The ribosomal silencing factor RsfS of bacteria presented a binder with a mixed surface. Aromatic and aliphatic side chains, which favor burial, lay beside acidic and basic groups, which are costly to take out of water unless they find a polar partner. A three-helix minibinder of 77 residues had to accommodate both. All structures and binding outcomes described here were computed, not measured.

Target sequence: MKTLDIVETIYFGLLERKAEDITILDVSKVSSVADYFVLAHTNSERGVRALADSILKELKDELSIRIRVEGLSDGDWIVLDLGDILIHIFHRKTRAYFQLESLWEDASIIHIGE

Starting binder: MEKLEEKYIQLYRVLAPHLTEEKIERIFEKGLERFKEEFKDEDEDGGVTEEEYQKFERALERIFKRFERKAKEKEQQ

The predicted pose of the binder on its target:
């Protein structure tokens, strides 16, 4: 399965779970930590944890890959690390504060379903 | 607040090594202005409680250590 096919699976999984402002950044030319960032947020700490738990279970069931998780007990910023893809699940306020995607103002934003 | 900004810049240097520290600082400052505008009406303090600040700092430290390690692993490939 190609990396972009996995990114697409993540995108629709987040969309089904009503994650907000799902954004996909191709960072492969500028970042040393991954090829793609997938960012999304929800509006409560409990919602962030629930979204991360739910999508983590789906990805583990569908993809036989190792997934590392940071911040799962917190509802502020959870990272699911799939190797070449990093999924960032934020509380809305935390996302606005850190503005991770601003580092790539000119970055290649990938649009799914357009 | 100043400690959090320094750690924030350090994280962004790991994530985006093509940017200078000065550029990252300007990006952060512009973003903070937008943040304050967006959240100015949620409470009278402009949106970040002491508890939230501490949560941001803990989250940032955890994520920074993870990404620093990951960046070193990628260099060895």
């Amino acid at each position: 399965m190609k990396t972009l096919d996995i990114v697409e699976t993540i995108y629709f999984g987040l969309l089904e779970r009503k994650a907000e402002d799902i954004t996909i950044l191709d960072v492969s030319k500028v970042s040393s930590v991954a090829d793609y960032f997938v960012l999304a947020h929800t509006n409560s700490e409990r919602g962030v944890r629930a979204l991360a738990d739910s999508i983590l279970k789906e990805l583990k069931d569908e993809l036989s890959i190792r997934i590392r998780v940071e911040g799962l007990s917190d509802g502020d910023w959870i990272v699911l690390d799939l190797g070449d893809i990093l999924i960032h699940i934020f509380h809305r306020k935390t996302r606005a504060y850190f503005q991770l995607e601003s580092l790539w103002e000119d970055a290649s934003i990938i649009h799914i379903g357009e | 607040m100043e400690k959090l900004e320094e750690k924030y810049i350090q994280l962004y240097r790991v994530l985006a090594p093509h940017l200078t520290e000065e550029k990252i600082e300007r990006i952060f400052e512009k973003g903070l202005e937008r943040f304050k505008e967006e959240f100015k009406d949620e409470d009278e303090d402009g949106g970040v409680t002491e508890e939230e600040y501490q949560k941001f700092e803990r989250a940032l430290e955890r994520i920074f250590k993870r990404f620093e390690r990951k960046a070193k692993e990628k260099e060895q490939q």

Each variant was made from the best design so far, called the parent, and was compared with it.

The first variant combined I63M and K74R in the binder's third helix. I63 had rested on the target's strand residues W77 and V79, and K74 on its loop residue S32. The variant was predicted to bind better and became the parent. M63 added a contact with the target's E70, while R74 lay along its V33 and A34 and formed salt bridges with D35 and D84. A broad guanidinium group plausibly suited these acidic loops, although either mutation could have supplied the gain.

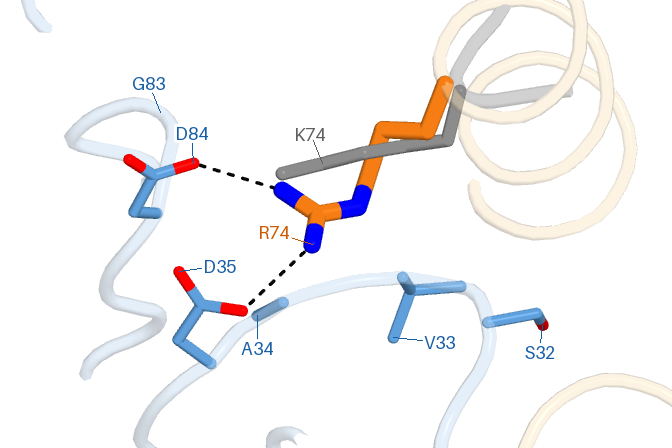
K74R beside target S32, V33, A34, D35 and D84, with the old side chain gray, the new one orange and the target's residues blue. Each close-up shows one of several predicted models, with close polar atoms joined by dashes; the text goes by what most predictions agree on, which may be fewer bonds.

L4F, L15K and L19F replaced leucines in the binder's first helix and the following loop. L4 had touched the target's Y97 and L19 its L103, while L15 had touched V33 and hydrogen-bonded to S31 through its backbone. This variant was predicted to bind far worse, and the model could not place it reliably. A charge in nonpolar surroundings or crowding by the new rings may have been responsible.

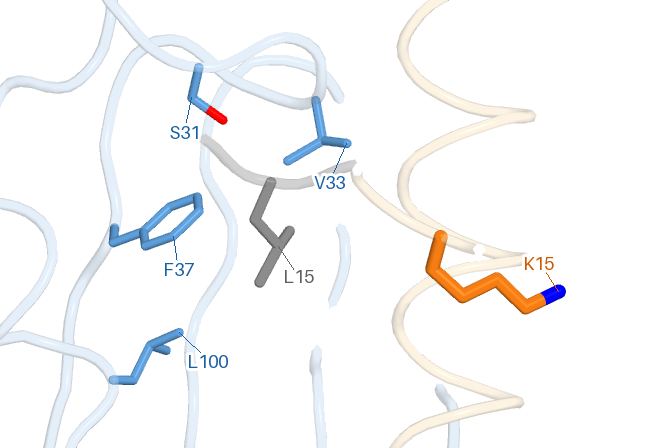
L15K near target S31, V33, F37 and L100, with the variant laid onto the parent's pose.

L15M exchanged the same leucine for methionine, together with E52R in the third helix, where the glutamate had formed a salt bridge with the target's K93. The pair was predicted to weaken binding. M15 made backbone hydrogen bonds to the target's S31 and S32 but lost V33, and R52 turned from K93 to the acidic E45 and D76. The new ion pairs apparently did not make up for what was lost.

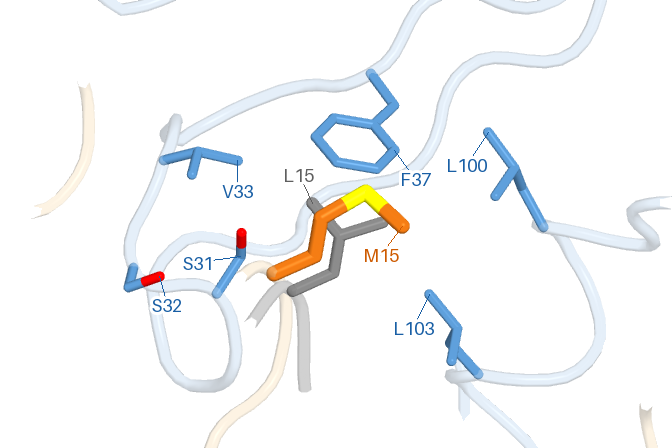
L15M among target S31, S32, V33, F37, L100 and L103.

L11M and F56I altered the binder's contacts with aromatic residues. L11 had lain against the target's W77, and F56 against T94, Y97 and F98 of a target helix. The result was expected to be a weaker binder. M11 added F98, but I56 lost T94, and the binder's F35 and F39 lost contact with the target's A96. A β-branched residue may have fitted the third helix poorly, though the methionine could also have been at fault.

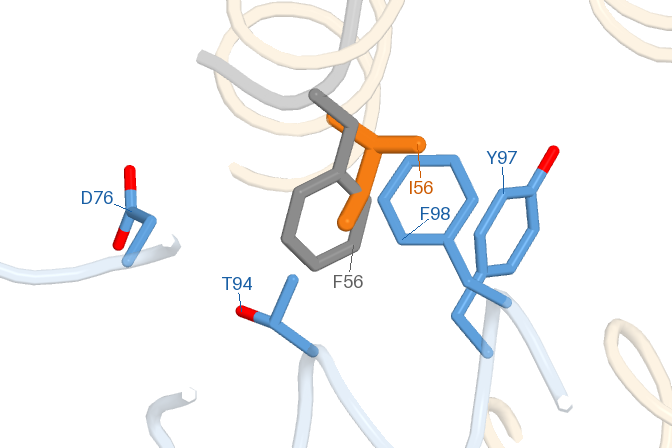
F56I near target T94, Y97 and F98.

I27V removed one methyl group from a second-helix residue that had touched the target's S102 and L103. Predicted binding was about the same, and the parent was kept. V27 retained only L103, which suggested that the contact with the serine contributed little.

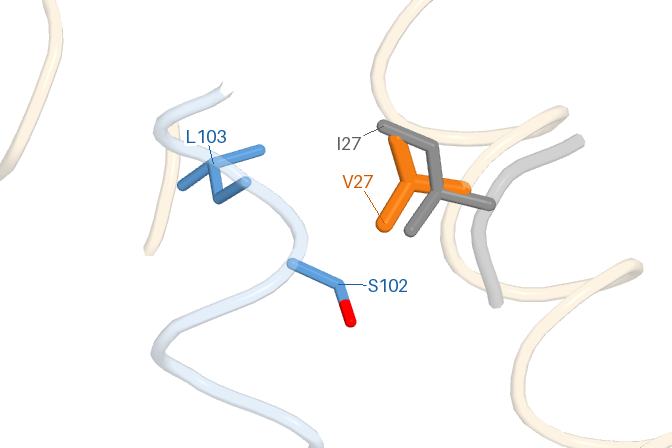
I27V beside target S102 and L103.

L19I, F35E and R74Y were introduced together. L19 had touched the target's L103, F35 its K93, A96 and Y97, and R74 had paired with its D35 and D84. The variant was predicted to bind worse. I19 kept its contact, E35 retained only Y97, and Y74 replaced the salt bridges with neutral hydrogen bonds. Both the carboxylate in place of a well-packed ring and the lost positive charge were plausible costs.

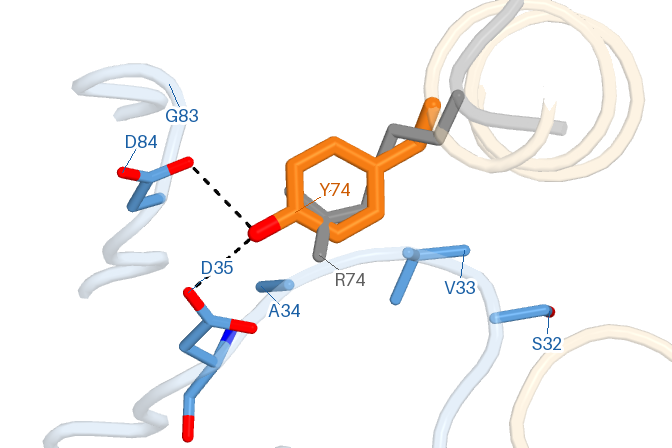
R74Y near target V33, A34, D35 and D84.

Another variant carried R34H and F39M in the binder's second helix and R62Q in the third. R34 had hydrogen-bonded to the target's Q99, F39 had covered its K93 and A96, and R62 had touched E70 and paired with D74. These mutations were predicted to weaken binding. H34 preserved the hydrogen bond, but M39 lost A96, and Q62 touched only the target's L72. The missing salt bridge and reduced nonpolar cover may both have mattered.

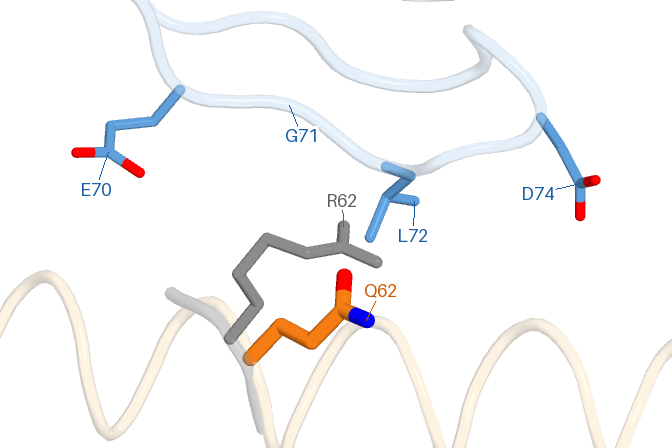
R62Q near target E70, L72 and D74.

Y12R was paired with R34Q. In the first helix, Y12 had hydrogen-bonded to the backbone of the target's F98 and lain against its L100 and L103, while R34 had bonded to Q99. This was expected to be a weaker binder. Both hydrogen bonds survived, but R12 lost L100. Arginine probably made a poor substitute for an aromatic ring beside leucines, although R34Q was not tested alone.

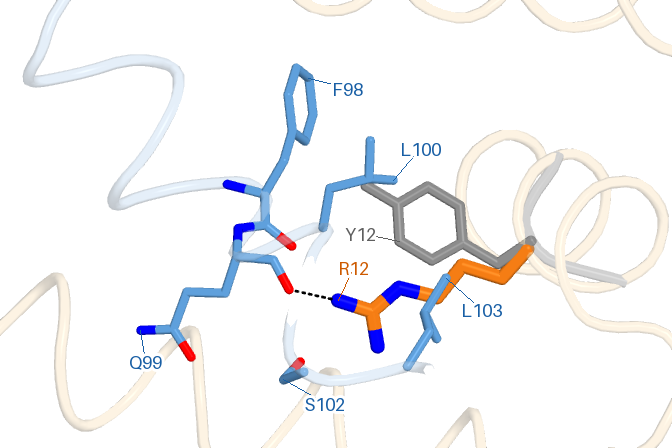
Y12R beside target F98, L100 and L103.

L32K, K70M and R74V added a positive charge to the second helix and removed two from the third. L32 had touched the target's Y97. K70 had lain against its V33 and L86, paired with D81 and bonded to the backbone of G83, and R74 had paired with D35 and D84. The variant was predicted to bind worse. K32 still touched Y97, M70 kept only V33 and L86, and V74 reached only S32. Leaving the target's aspartates without these partners was the likeliest cause.

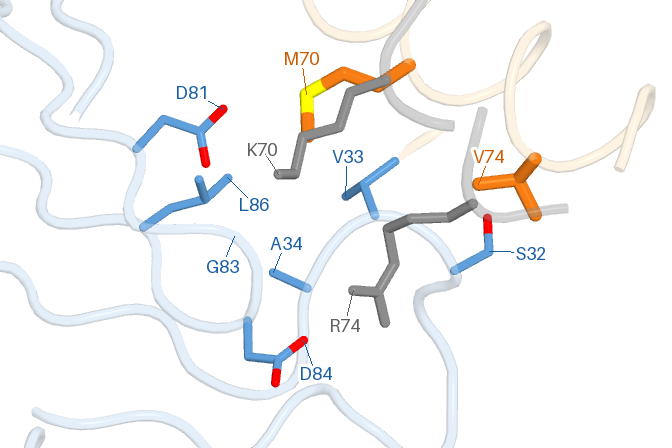
K70M and R74V near target S32, V33, D35, D81, D84 and L86.

K55R changed a third-helix lysine that had formed a salt bridge with the target's E45. Binding was predicted to be essentially unchanged, so the lysine stayed. R55 paired with both E45 and the target's D76, but the additional ion pair may have barely repaid the cost of displacing water.

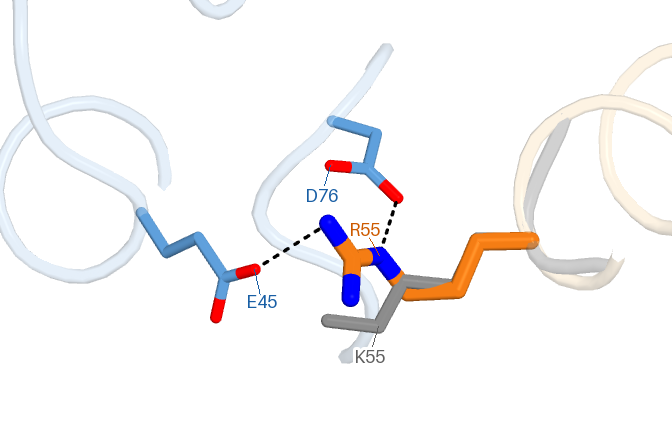
K55R with target E45 and D76.

M63K placed a charge where methionine had touched the target's E70, W77 and V79. The variant was predicted to bind about as well as the parent and was not carried forward. K63 kept those contacts, paired with E70 and hydrogen-bonded to the backbone of W77. Its methylene chain presumably stood in for methionine, while the polar partners offset desolvation of its amino group.

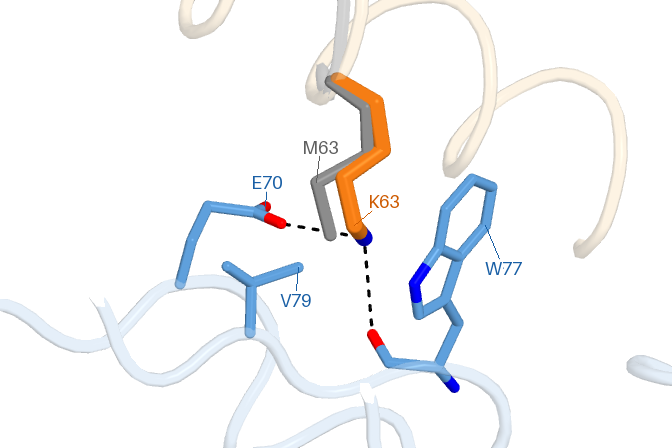
M63K against target E70, W77 and V79.

R66Y replaced a third-helix arginine that had touched the target's E70 and paired with its D81, while lying close to its positively charged R68. This single mutation was predicted to strengthen binding, and the variant became the parent. Y66 lay against E70 and D81 and hydrogen-bonded to both R68 and D81. A neutral hydroxyl can donate and accept hydrogen bonds, so tyrosine probably relieved the repulsion while still engaging the aspartate.

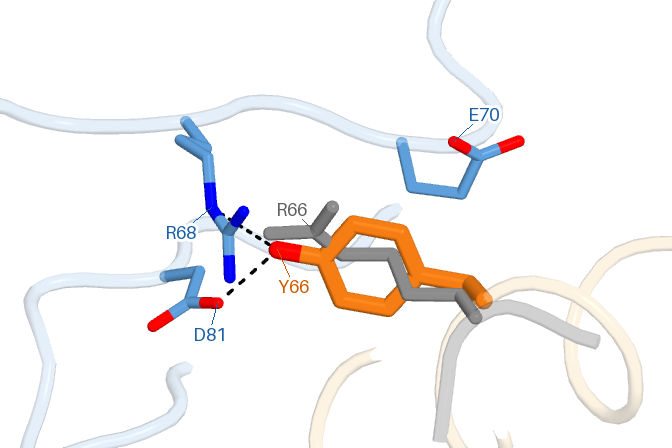
R66Y among target R68, E70 and D81.

L15I and E38A came next. L15 had touched the target's V33 and bonded to S31 through its backbone, and E38, in the second helix, had paired with the target's R92. The pair was predicted to weaken binding. I15 left V33 for the target's F37 and W104, A38 made no persistent contact, and the binder's F67 and K70 lost the target's V79 and L86, respectively. The altered branching may have shifted the fit, but the two mutations were not separated.

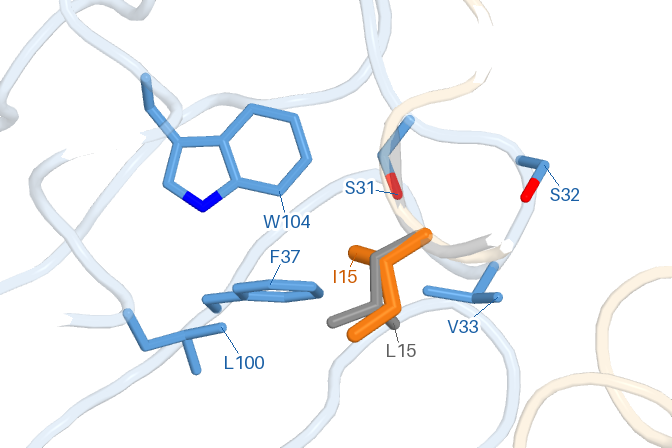
I15 of the L15I mutation near target S31, S32, V33, F37 and W104.

A16F and F28W enlarged a loop residue that had touched the target's W104 and a second-helix residue that had touched its Y97. Predicted binding remained about level, and the parent was retained. F16 spread across the target's V30, S31, F37, L103 and W104, while W28 stayed on Y97. The contacts did not explain why the broader coverage brought no benefit.

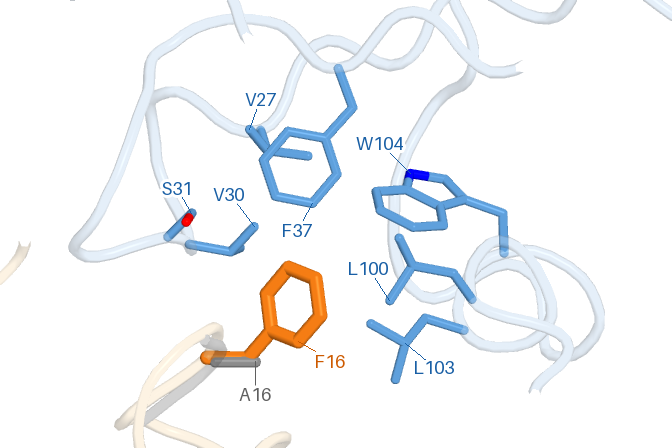
A16F among target V30, S31, F37, L103 and W104.

K23Q neutralized a second-helix lysine that had paired with the target's E105. The variant was expected to be a comparable binder and was set aside. Q23 found no lasting partner, so the salt bridge, at the edge of the site, had probably been worth little.

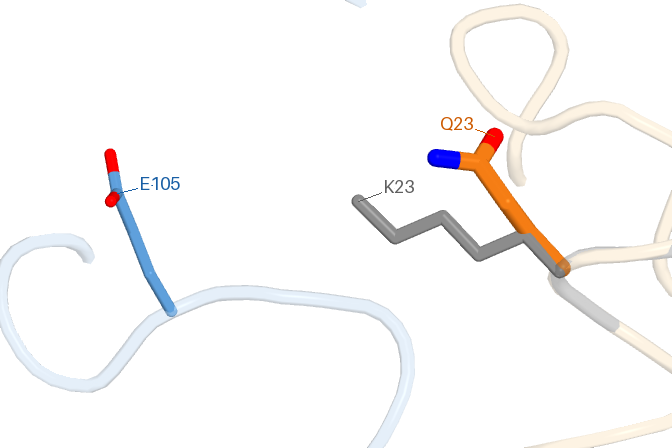
K23Q near target E105.

V14I was combined with F56L. V14, in the first helix, had bonded to the target's S32 through its backbone, and F56 had touched the target's T94, Y97 and F98. No clear change in binding was predicted, and neither mutation was kept. I14 preserved the backbone bond, while L56 touched only Y97. The binder's Y8 gained contact with the target's Y97 and its Y12 with F98, perhaps in compensation.

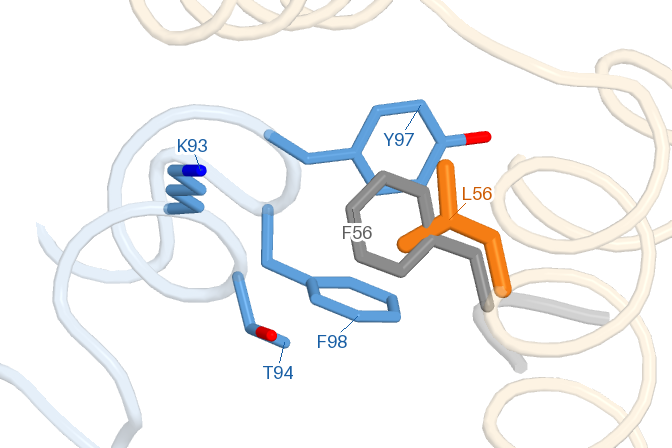
F56L, in the variant with V14I, near target T94, Y97 and F98.

F56L was also made alone, again removing the ring from the target's T94, Y97 and F98. It was predicted to bind much as the parent did and was not adopted. L56 held Y97, and the binder's L11 picked up F98. An aromatic residue thus seemed unnecessary here, and the earlier loss with F56I more likely reflected isoleucine's shape or the accompanying L11M.

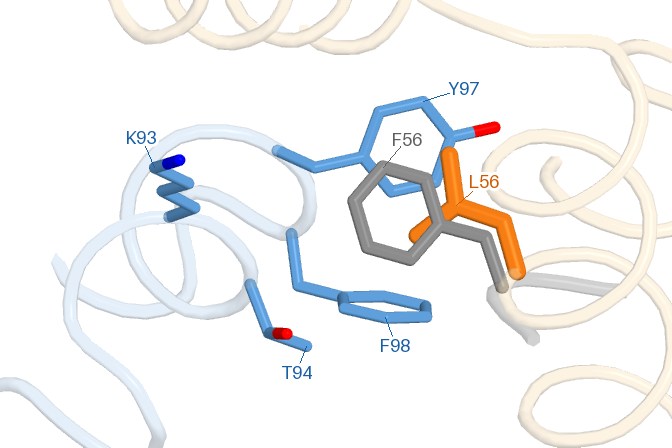
F56L alone, near target K93, T94, Y97 and F98.

F67M replaced a third-helix ring that had rested on the target's V33, V79, L86 and H88. Predicted binding was again similar, and the parent stood. M67 lost H88 but kept the aliphatic partners, suggesting that nonpolar bulk mattered more than aromaticity.

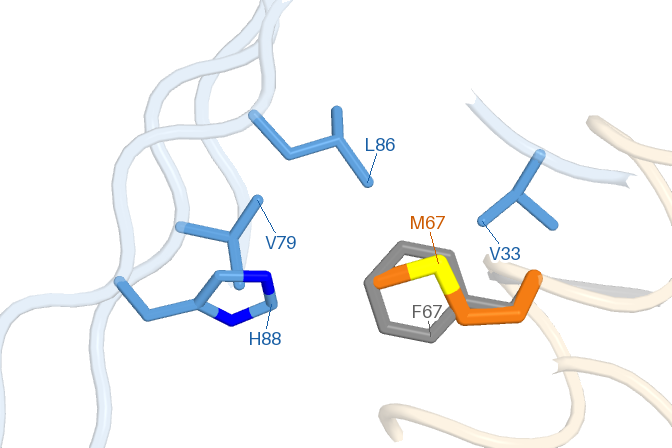
F67M against target V33, V79, L86 and H88.

Y8N, F28W and E38A were then combined. In the first helix, Y8 had lain against the target's F98 and bonded to its backbone, while F28 had touched the target's Y97 and E38 had paired with its R92. The variant was predicted to bind better and became the parent. N8 touched and hydrogen-bonded to Y97, W28 stayed on that ring, and A38 had no persistent partner. The binder's L11 gained the target's F98, and L15 traded V33 for F37 and L100. The smaller residue at position 8 may have let the helix settle differently, but no mutation was isolated. E38A had also appeared in a variant predicted to be weaker, which showed how much its companions could matter.

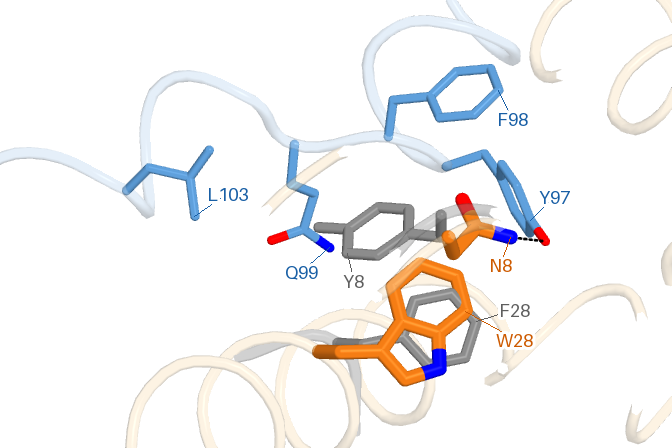
Y8N and F28W near target Y97, F98, Q99 and L103.

This variant was the best overall. It carried Y8N, F28W, E38A, I63M, R66Y and K74R, had a confidently modelled interface, and was predicted to bind far better than the starting design.

Final binder: MEKLEEKNIQLYRVLAPHLTEEKIERIWEKGLERFKEAFKDEDEDGGVTEEEYQKFERALERMFKYFERKAKEREQQ

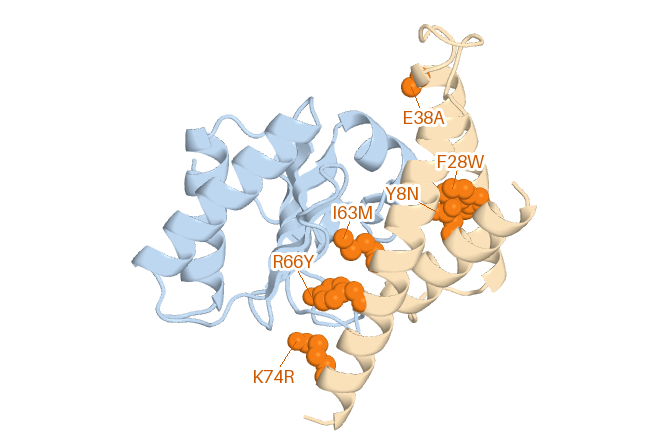
The final complex, with the target pale blue, the binder pale orange and the side chains that differ from the start as orange spheres.

The predictions favored nonpolar cover of the target's Y97, F98, L100 and L103, supplied by the binder's L11, Y12, L15, L19 and W28, with N8 as a small polar partner for Y97. They also favored retaining F35 and F39 over the target's K93 and A96. Every variant that replaced L15 was predicted to bind worse, though each carried other mutations. Binder positions 27, 56 and 67 tolerated valine, leucine and methionine, respectively, and position 63 accepted a long chain, methionine or lysine, across the target's W77 and V79.

On the polar side, the predictions favored positive charges at binder positions 62, 70 and 74, facing the target's D74, D81, D35 and D84, with arginine at 74, and glutamate at 52 opposite the target's K93. The best-isolated preference was for neutral, hydrogen-bonding tyrosine at 66, where the target's R68 adjoined its D81. The changes to avoid were a positive charge at that position and, on the evidence of combined mutations, charges at binder positions 12, 15 and 35 or the loss of partners for the acidic loops. Additional salt bridges or broader contact did not by themselves improve predicted binding.